# Shaping a minibinder against mycoredoxin 1

The binder covers a mixed surface on mycoredoxin 1 from Actinomycetes: aromatic and other nonpolar side chains, exposed loop backbone, and several charged residues. All structures here are computer models, and every binding outcome is a prediction drawn from them, with nothing measured.

Target sequence: MSNEQHVTIYAADWCPFCQRLRKALDRTETPYALVDVEADEQASEWVKSVNNGDRIVPTVKYSDGTTATNPAASEVRRKLEELQG

Starting binder, 69 residues: SLRRLERLVRSMSKDRQVNWARFFLQEGELPPELAEVMRGASERDRERARRFFREILAEREAEKAAAAQ

Backbone model:
Amino acid sequence: MSNEQHVTIYAADWCPFCQRLRKALDRTETPYALVDVEADEQASEWVKSVNNGDRIVPTVKYSDGTTATNPAASEVRRKLEELQG
Amino acid sequence: SLRRLERLVRSMSKDRQVNWARFFLQEGELPPELAEVMRGASERDRERARRFFREILAEREAEKAAAAQ
Repeated sequence: MSNEQHVTIYAADWCPFCQRLRKALDRTETPYALVDVEADEQASEWVKSVNNGDRIVPTVKYSDGTTATNPAASEVRRKLEELQG
Repeated sequence: SLRRLERLVRSMSKDRQVNWARFFLQEGELPPELAEVMRGASERDRERARRFFREILAEREAEKAAAAQ
């Protein structure tokens, strides 16, 4: 019951949408892990694989294996509530 | 200005160009830099921006198609 790694955000510092999503989730204290695609080549390749070959950030991976490309913070929170049970 | 925005975008890496194009053409919330440039923009300027970003995406798709051959 204590695994809070339901949401992983793949992001890059050059992306203002990544910063916007993180600020919105931080404001509601929504837990997430952060992966920097500029620092992690495997993460970079994974992001491309779910976006038709393009490194689109932010891309969110959920603990059930589903993904969302540039989701709204409300979408992330709703999905997290579903995952928590 | 729109011309300055276009030059800025073209100076970015391809990844950044594609990301900005997708976000602009989704017609959702825009990043602050893009929102500032587009504030008060005429419909002519908006259409020019759409064509600019569509061209970026078309170029990227052509690159992927060529690489697959």

Helix 2 of the binder lies across target W14, F17, R55 and I56. The following loop reaches target P16 and R20, while helix 4 meets the target loop around D54. Each mutant carries one replacement and is compared with the parent sequence, meaning the best design up to that point.

## 1. R60S

R60S, in helix 4, is predicted to bind worse. The arginine forms a salt bridge with target D54 and a hydrogen bond to the backbone of target G53. Serine can hydrogen-bond to D54, but it is short and neutral, which probably explains the loss. Extra packing along helix 2 does not compensate, and R60 stays.

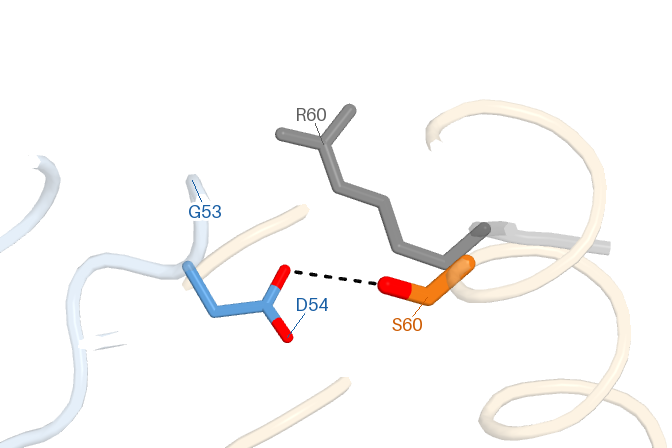
R60S beside target G53 and D54, with the old side chain in gray, the new one in orange and target residues in blue. Here and below, any dashes link polar atoms that lie close in one sampled model; a bond that most other predictions lack is treated as absent in the text.

## 2. N19D

Predicted binding is reduced by N19D in helix 2. Asparagine rests against target W14 and I56 and hydrogen-bonds to the backbone of R55 and V57. Aspartate keeps W14 and gains a salt bridge with R55, but loses I56 and the backbone bonds. Its carboxylate cannot donate a hydrogen bond, suggesting that the amide matters here.

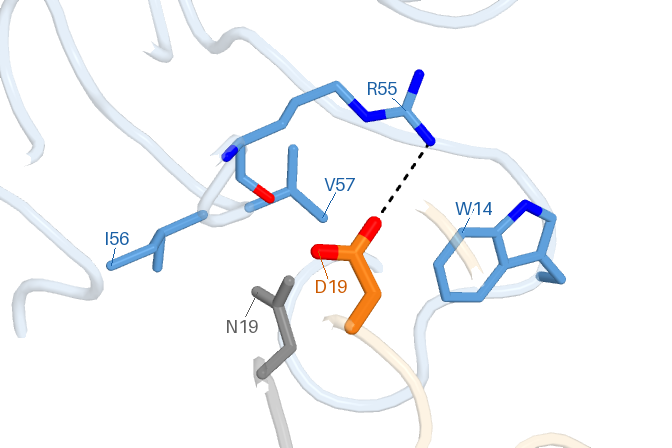
N19D with target W14, R55, I56 and V57.

## 3. E29Q

The loop replacement E29Q leaves predicted binding essentially unchanged. Glutamate pairs with target R20, whereas neutral glutamine lies against target F17. The new packing may offset the lost salt bridge, or the bridge may contribute little. The parent sequence retains E29.

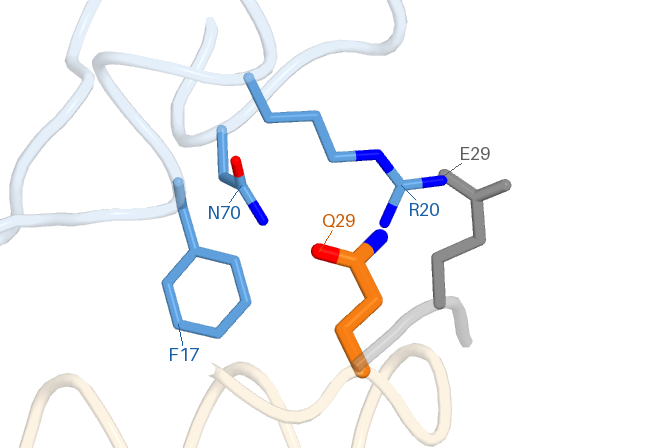
E29Q near target F17, R20 and N70.

## 4. W20Y

W20Y, in helix 2, is predicted to be advantageous. The binder's tryptophan only grazes target P16. Tyrosine fits against target W14 and P16 and hydrogen-bonds to the W14 backbone, so a smaller ring with a hydroxyl seems to suit this spot. Binder F23 and Q26 also gain packing, although V18 loses contact with target D54. This mutant becomes the parent sequence.

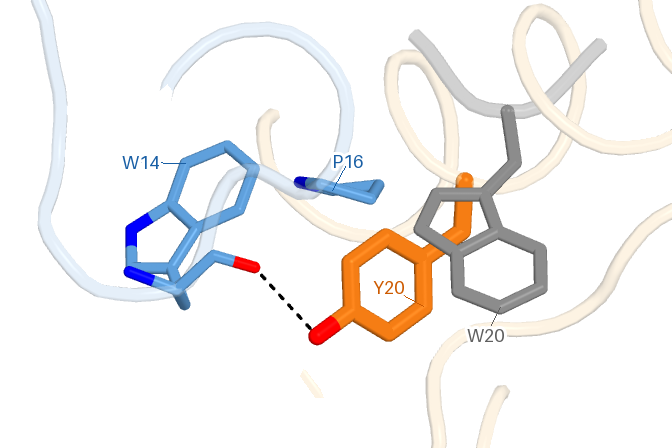
W20Y beside target W14 and P16.

## 5. V9I

V9I, in helix 1, is predicted to be tolerated, with no clear gain. Neither valine nor the slightly larger isoleucine makes lasting contact with the target, consistent with a conservative replacement away from the interface. V9 is kept.

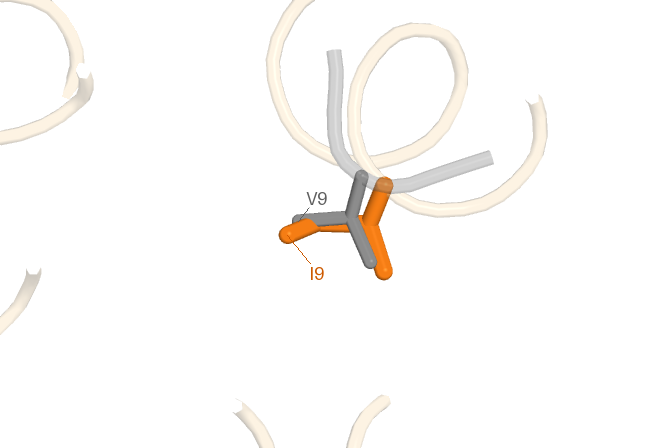
V9I, with no target residue close enough to be drawn.

## 6. D15Y

The predicted effect of D15Y, in helix 2, is negative. Aspartate lies against target R55 and forms a salt bridge with it. Tyrosine touches target W14, E38 and R55 but cannot pair charges, and the bridge from binder E29 to target R20 also disappears. In this parent sequence, broader packing apparently fails to repay those losses, so the replacement is set aside.

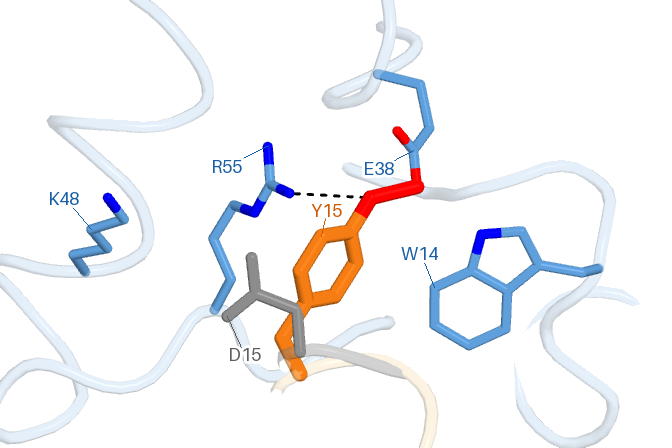
D15Y among target W14, E38, K48 and R55.

## 7. K64Y

K64Y, in helix 4, is predicted to bind far worse. Lysine hydrogen-bonds to the backbone of target N52 and lies along target D54, forming a salt bridge. The mutant cannot be placed reliably on the target, so its contacts are unknown. Lost charge and an awkwardly bulky ring are both possible causes.

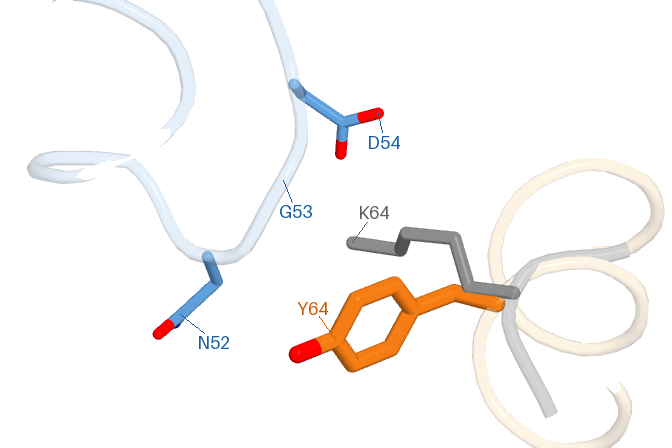
K64Y near target N52, G53 and D54, with the mutant laid onto the pose of the parent sequence.

## 8. V18L

Predicted binding is improved by V18L in helix 2. Valine only brushes target I56, and leucine has no persistent target contact. Nearby, binder R22 shifts from target I56 to F17, binder N19 loses its bond to the target R55 backbone, and binder E27 leaves F17. Binder D15 now sits near the like-charged target E38. These contacts do not readily explain the gain. L18 joins Y20 in the parent sequence.

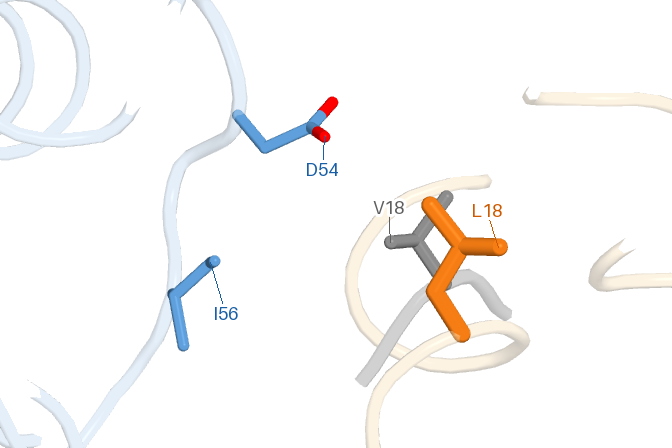
V18L with target D54 and I56.

## 9. F23Y

F23Y, in helix 2, is predicted to be damaging. Phenylalanine nestles against target P16, F17 and R20, while tyrosine keeps only P16 and F17. The added hydroxyl may be hard to accommodate where the plain ring meets R20.

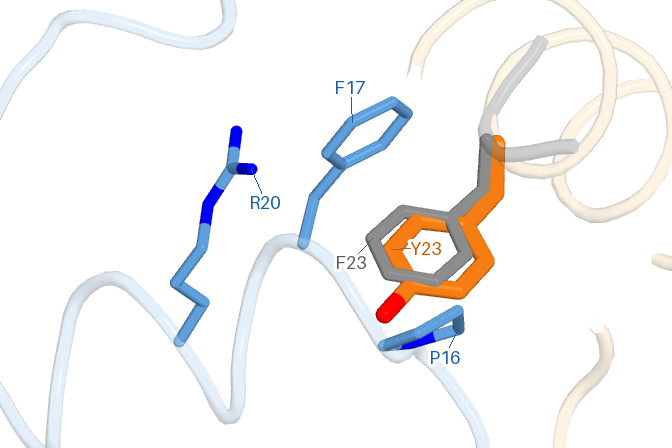
F23Y against target P16, F17 and R20.

## 10. F23A

With F23A, predicted binding is greatly reduced. Alanine still touches target F17 but no longer reaches P16 or R20. Binder R22 and Q26 also lose F17, and contacts gained elsewhere do not rescue the mutant. A methyl group is probably too small to fill the space the ring occupies.

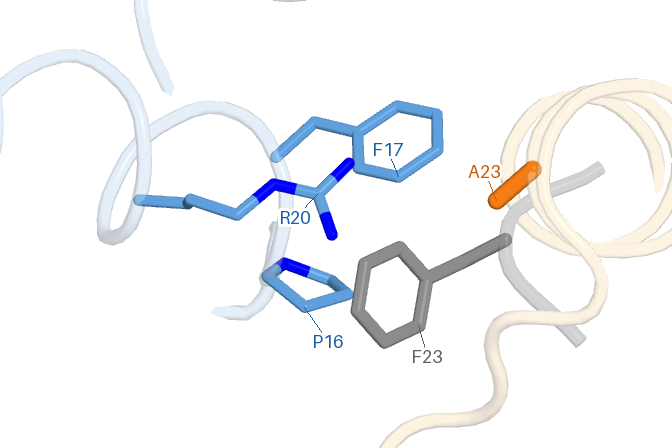
F23A with target P16, F17 and R20.

## 11. R16W

R16W, in helix 2, has a strongly negative predicted effect. Both side chains lie against target W14, and the mutant even gains backbone hydrogen bonds elsewhere, so the contacts leave the result unexplained. One possibility is that a flexible, positive side chain suits the target's indole ring better than another rigid ring does.

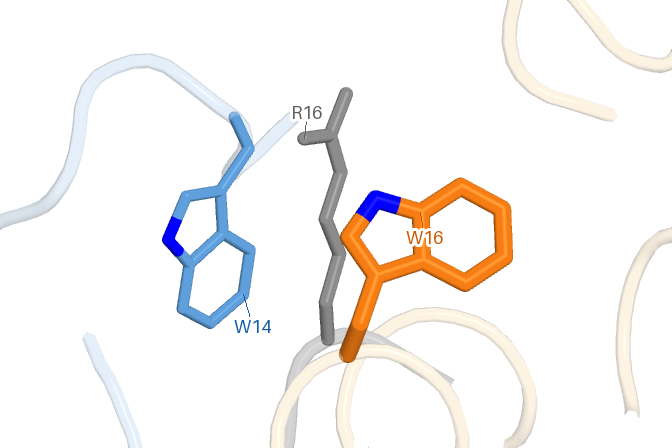
R16W beside target W14.

## 12. E27L

E27L, in helix 2, is predicted to be severely damaging. Glutamate rests against target R20 and forms a salt bridge with it. Leucine gives up both interactions and contacts target F17 instead. This suggests that pairing with the arginine is worth more here than added nonpolar contact.

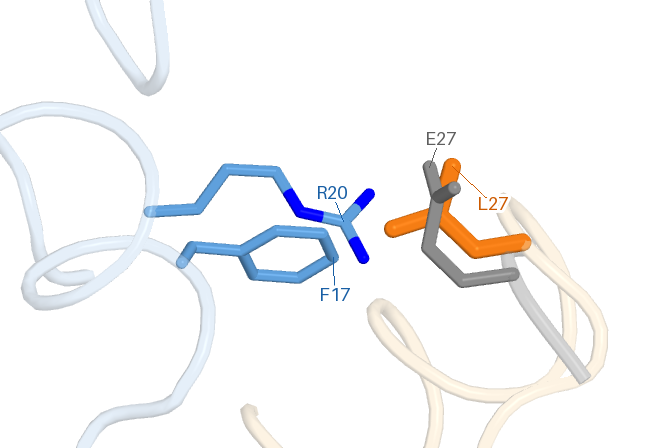
E27L with target F17 and R20.

## 13. R16K

R16K is predicted to bind about as well as the parent sequence. Lysine preserves the contact with target W14. Elsewhere, helix 4 gains hydrogen bonds to the target backbone while binder Y20 loses its packing against W14. Considered alongside R16W, this fits a preference for a long, positive side chain. R16 is retained.

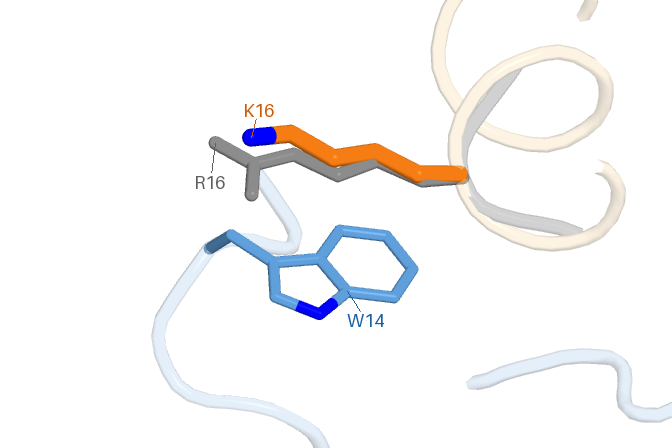
R16K next to target W14.

## 14. F23L

Predicted binding is sharply reduced by F23L. Like alanine, leucine keeps target F17 but loses P16 and R20, and binder Q26 again leaves F17. Hydrophobicity alone seems insufficient. A flat ring may be needed to span this patch, which would also explain why tyrosine, still touching P16, costs less.

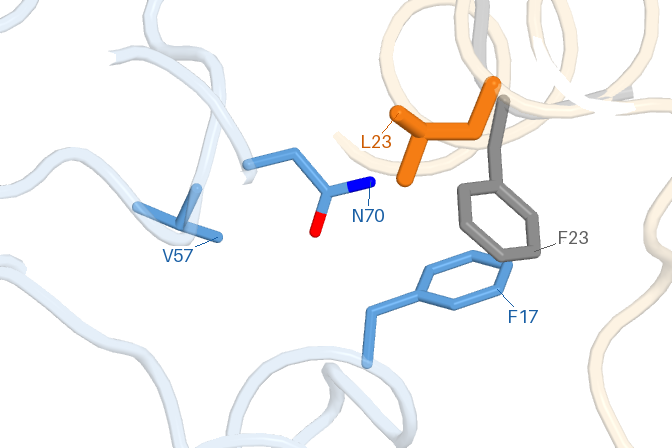
F23L near target F17, V57 and N70, with the old binder laid onto the new pose.

## 15. N19M

The N19M mutant is predicted to bind much worse. Asparagine touches target W14 and hydrogen-bonds to the backbone of target V57. Methionine spreads over target W14, F17, I56 and V57 but loses that bond. N19D loses it too, so satisfying the backbone appears to matter more than touching additional residues.

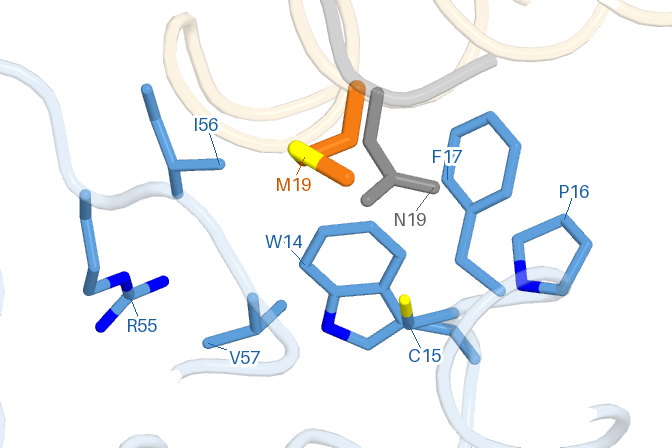
N19M among target W14, F17, I56, V57 and their neighbors.

## 16. D15Y

D15Y, now made in the parent sequence containing L18, is predicted to bind better. Here aspartate bridges to target R55 but also lies near negative target E38. Tyrosine removes that likely repulsion, stays against R55, and adds packing and a hydrogen bond to target K48. Binder N19 gains contact with target C15, and binder R60 regains the target G53 backbone, although binder E61 approaches the like-charged target D54.

Only V18L separates this mutant from mutant 6, so the predicted effect of tyrosine depends on that neighbor, perhaps through a shift in how helix 2 sits. Y15 is carried forward.

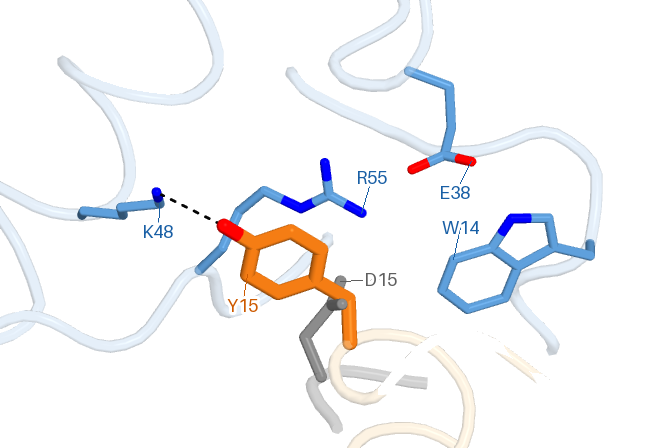
D15Y in the L18 background, with target W14, E38, K48 and R55.

## 17. K14P

K14P, early in helix 2, has a negative predicted effect. Neither residue contacts the target consistently, so the interface offers no direct explanation. Proline restricts the backbone and might disturb the start of the helix that carries most of the contacts.

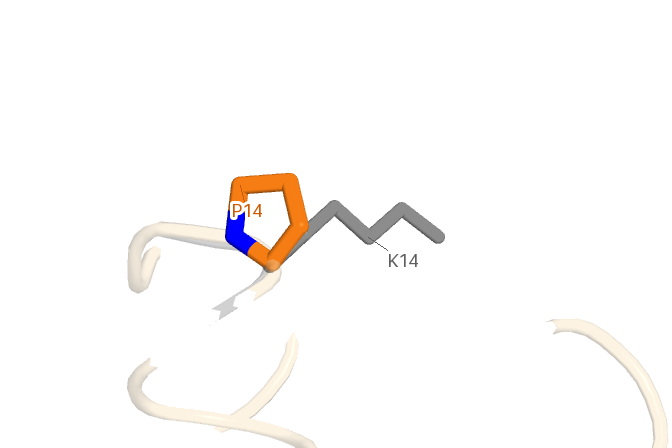
K14P, with no target residue near enough to show.

## 18. R60Y

R60Y, in helix 4, is predicted to bind worse. Tyrosine leans on target D54 and hydrogen-bonds to it, but the arginine's salt bridge and its bond to the target G53 backbone are gone. Serine shows the same losses, suggesting that a neutral hydroxyl is a poor substitute for arginine, whatever the size of the side chain.

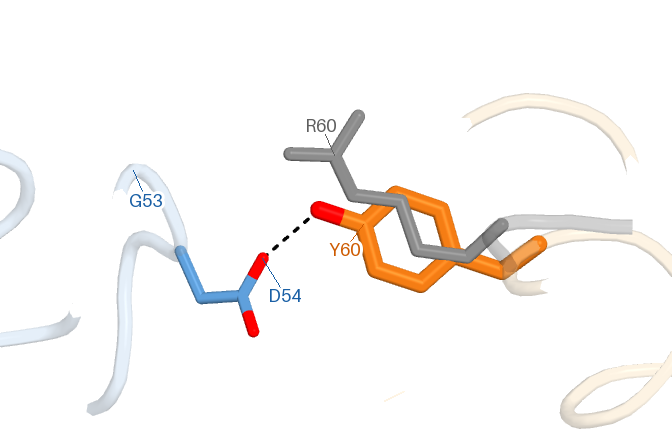
R60Y beside target G53 and D54.

## 19. K64N

Predicted binding is reduced with K64N in helix 4. Lysine forms a salt bridge with target D54, whereas the shorter, neutral asparagine makes no stable target contact. A new hydrogen bond from binder Y15 to target E38 does not make up the difference. Together with K64Y, this points to a need for positive charge within reach of D54.

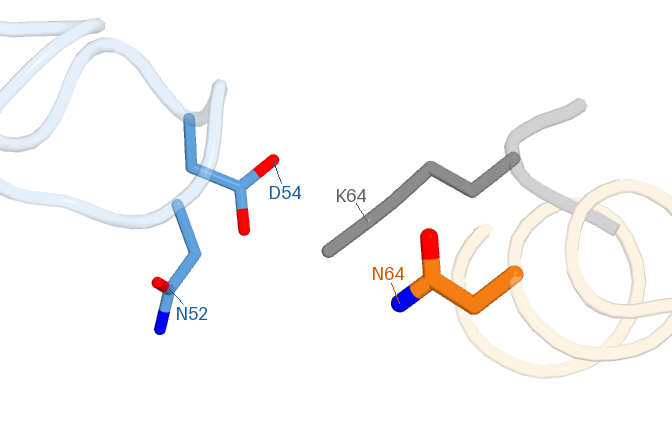
K64N near target N52 and D54.

## What the target wants from a binder

The best design combines W20Y, V18L and D15Y. It is predicted to bind far better than the starting binder, and its interface is modeled with confidence.

Final sequence: SLRRLERLVRSMSKYRQLNYARFFLQEGELPPELAEVMRGASERDRERARRFFREILAEREAEKAAAAQ

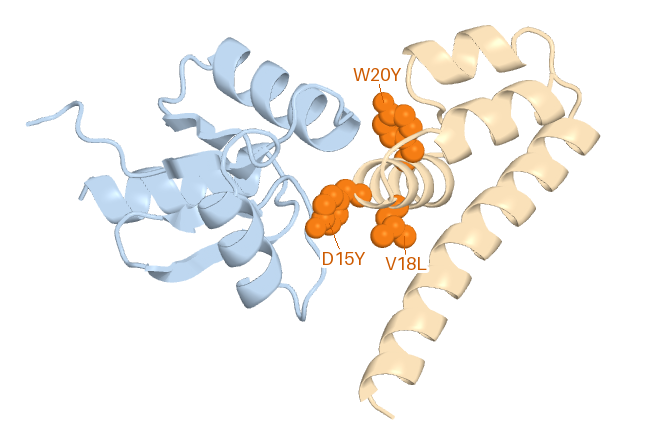
The final complex, with the target in pale blue, the binder in pale orange and side chains that differ from the start as orange spheres.

The predictions favor a helix 2 that combines fitted rings with hydrogen bonds to the target backbone. Binder position 23 does best as phenylalanine, spanning target P16, F17 and R20. Position 20 favors tyrosine against target W14 and P16, and position 19 favors asparagine bonded to the target V57 backbone. Leucine at 18 seems to help indirectly, and tyrosine at 15, against target K48 and R55, is favored only with that leucine present.

Around this center, the predictions favor complementary charge: binder E27 facing target R20, binder R60 and K64 facing target D54, and arginine or lysine at binder position 16 beside target W14. Binder positions 9 and 29 tolerate the conservative replacements tried. The models argue against proline at binder position 14, tryptophan at 16, and a smaller or more polar side chain at 23. They also disfavor trading the backbone bond at 19, or the charges at 27, 60 and 64, for neutral bulk or extra packing.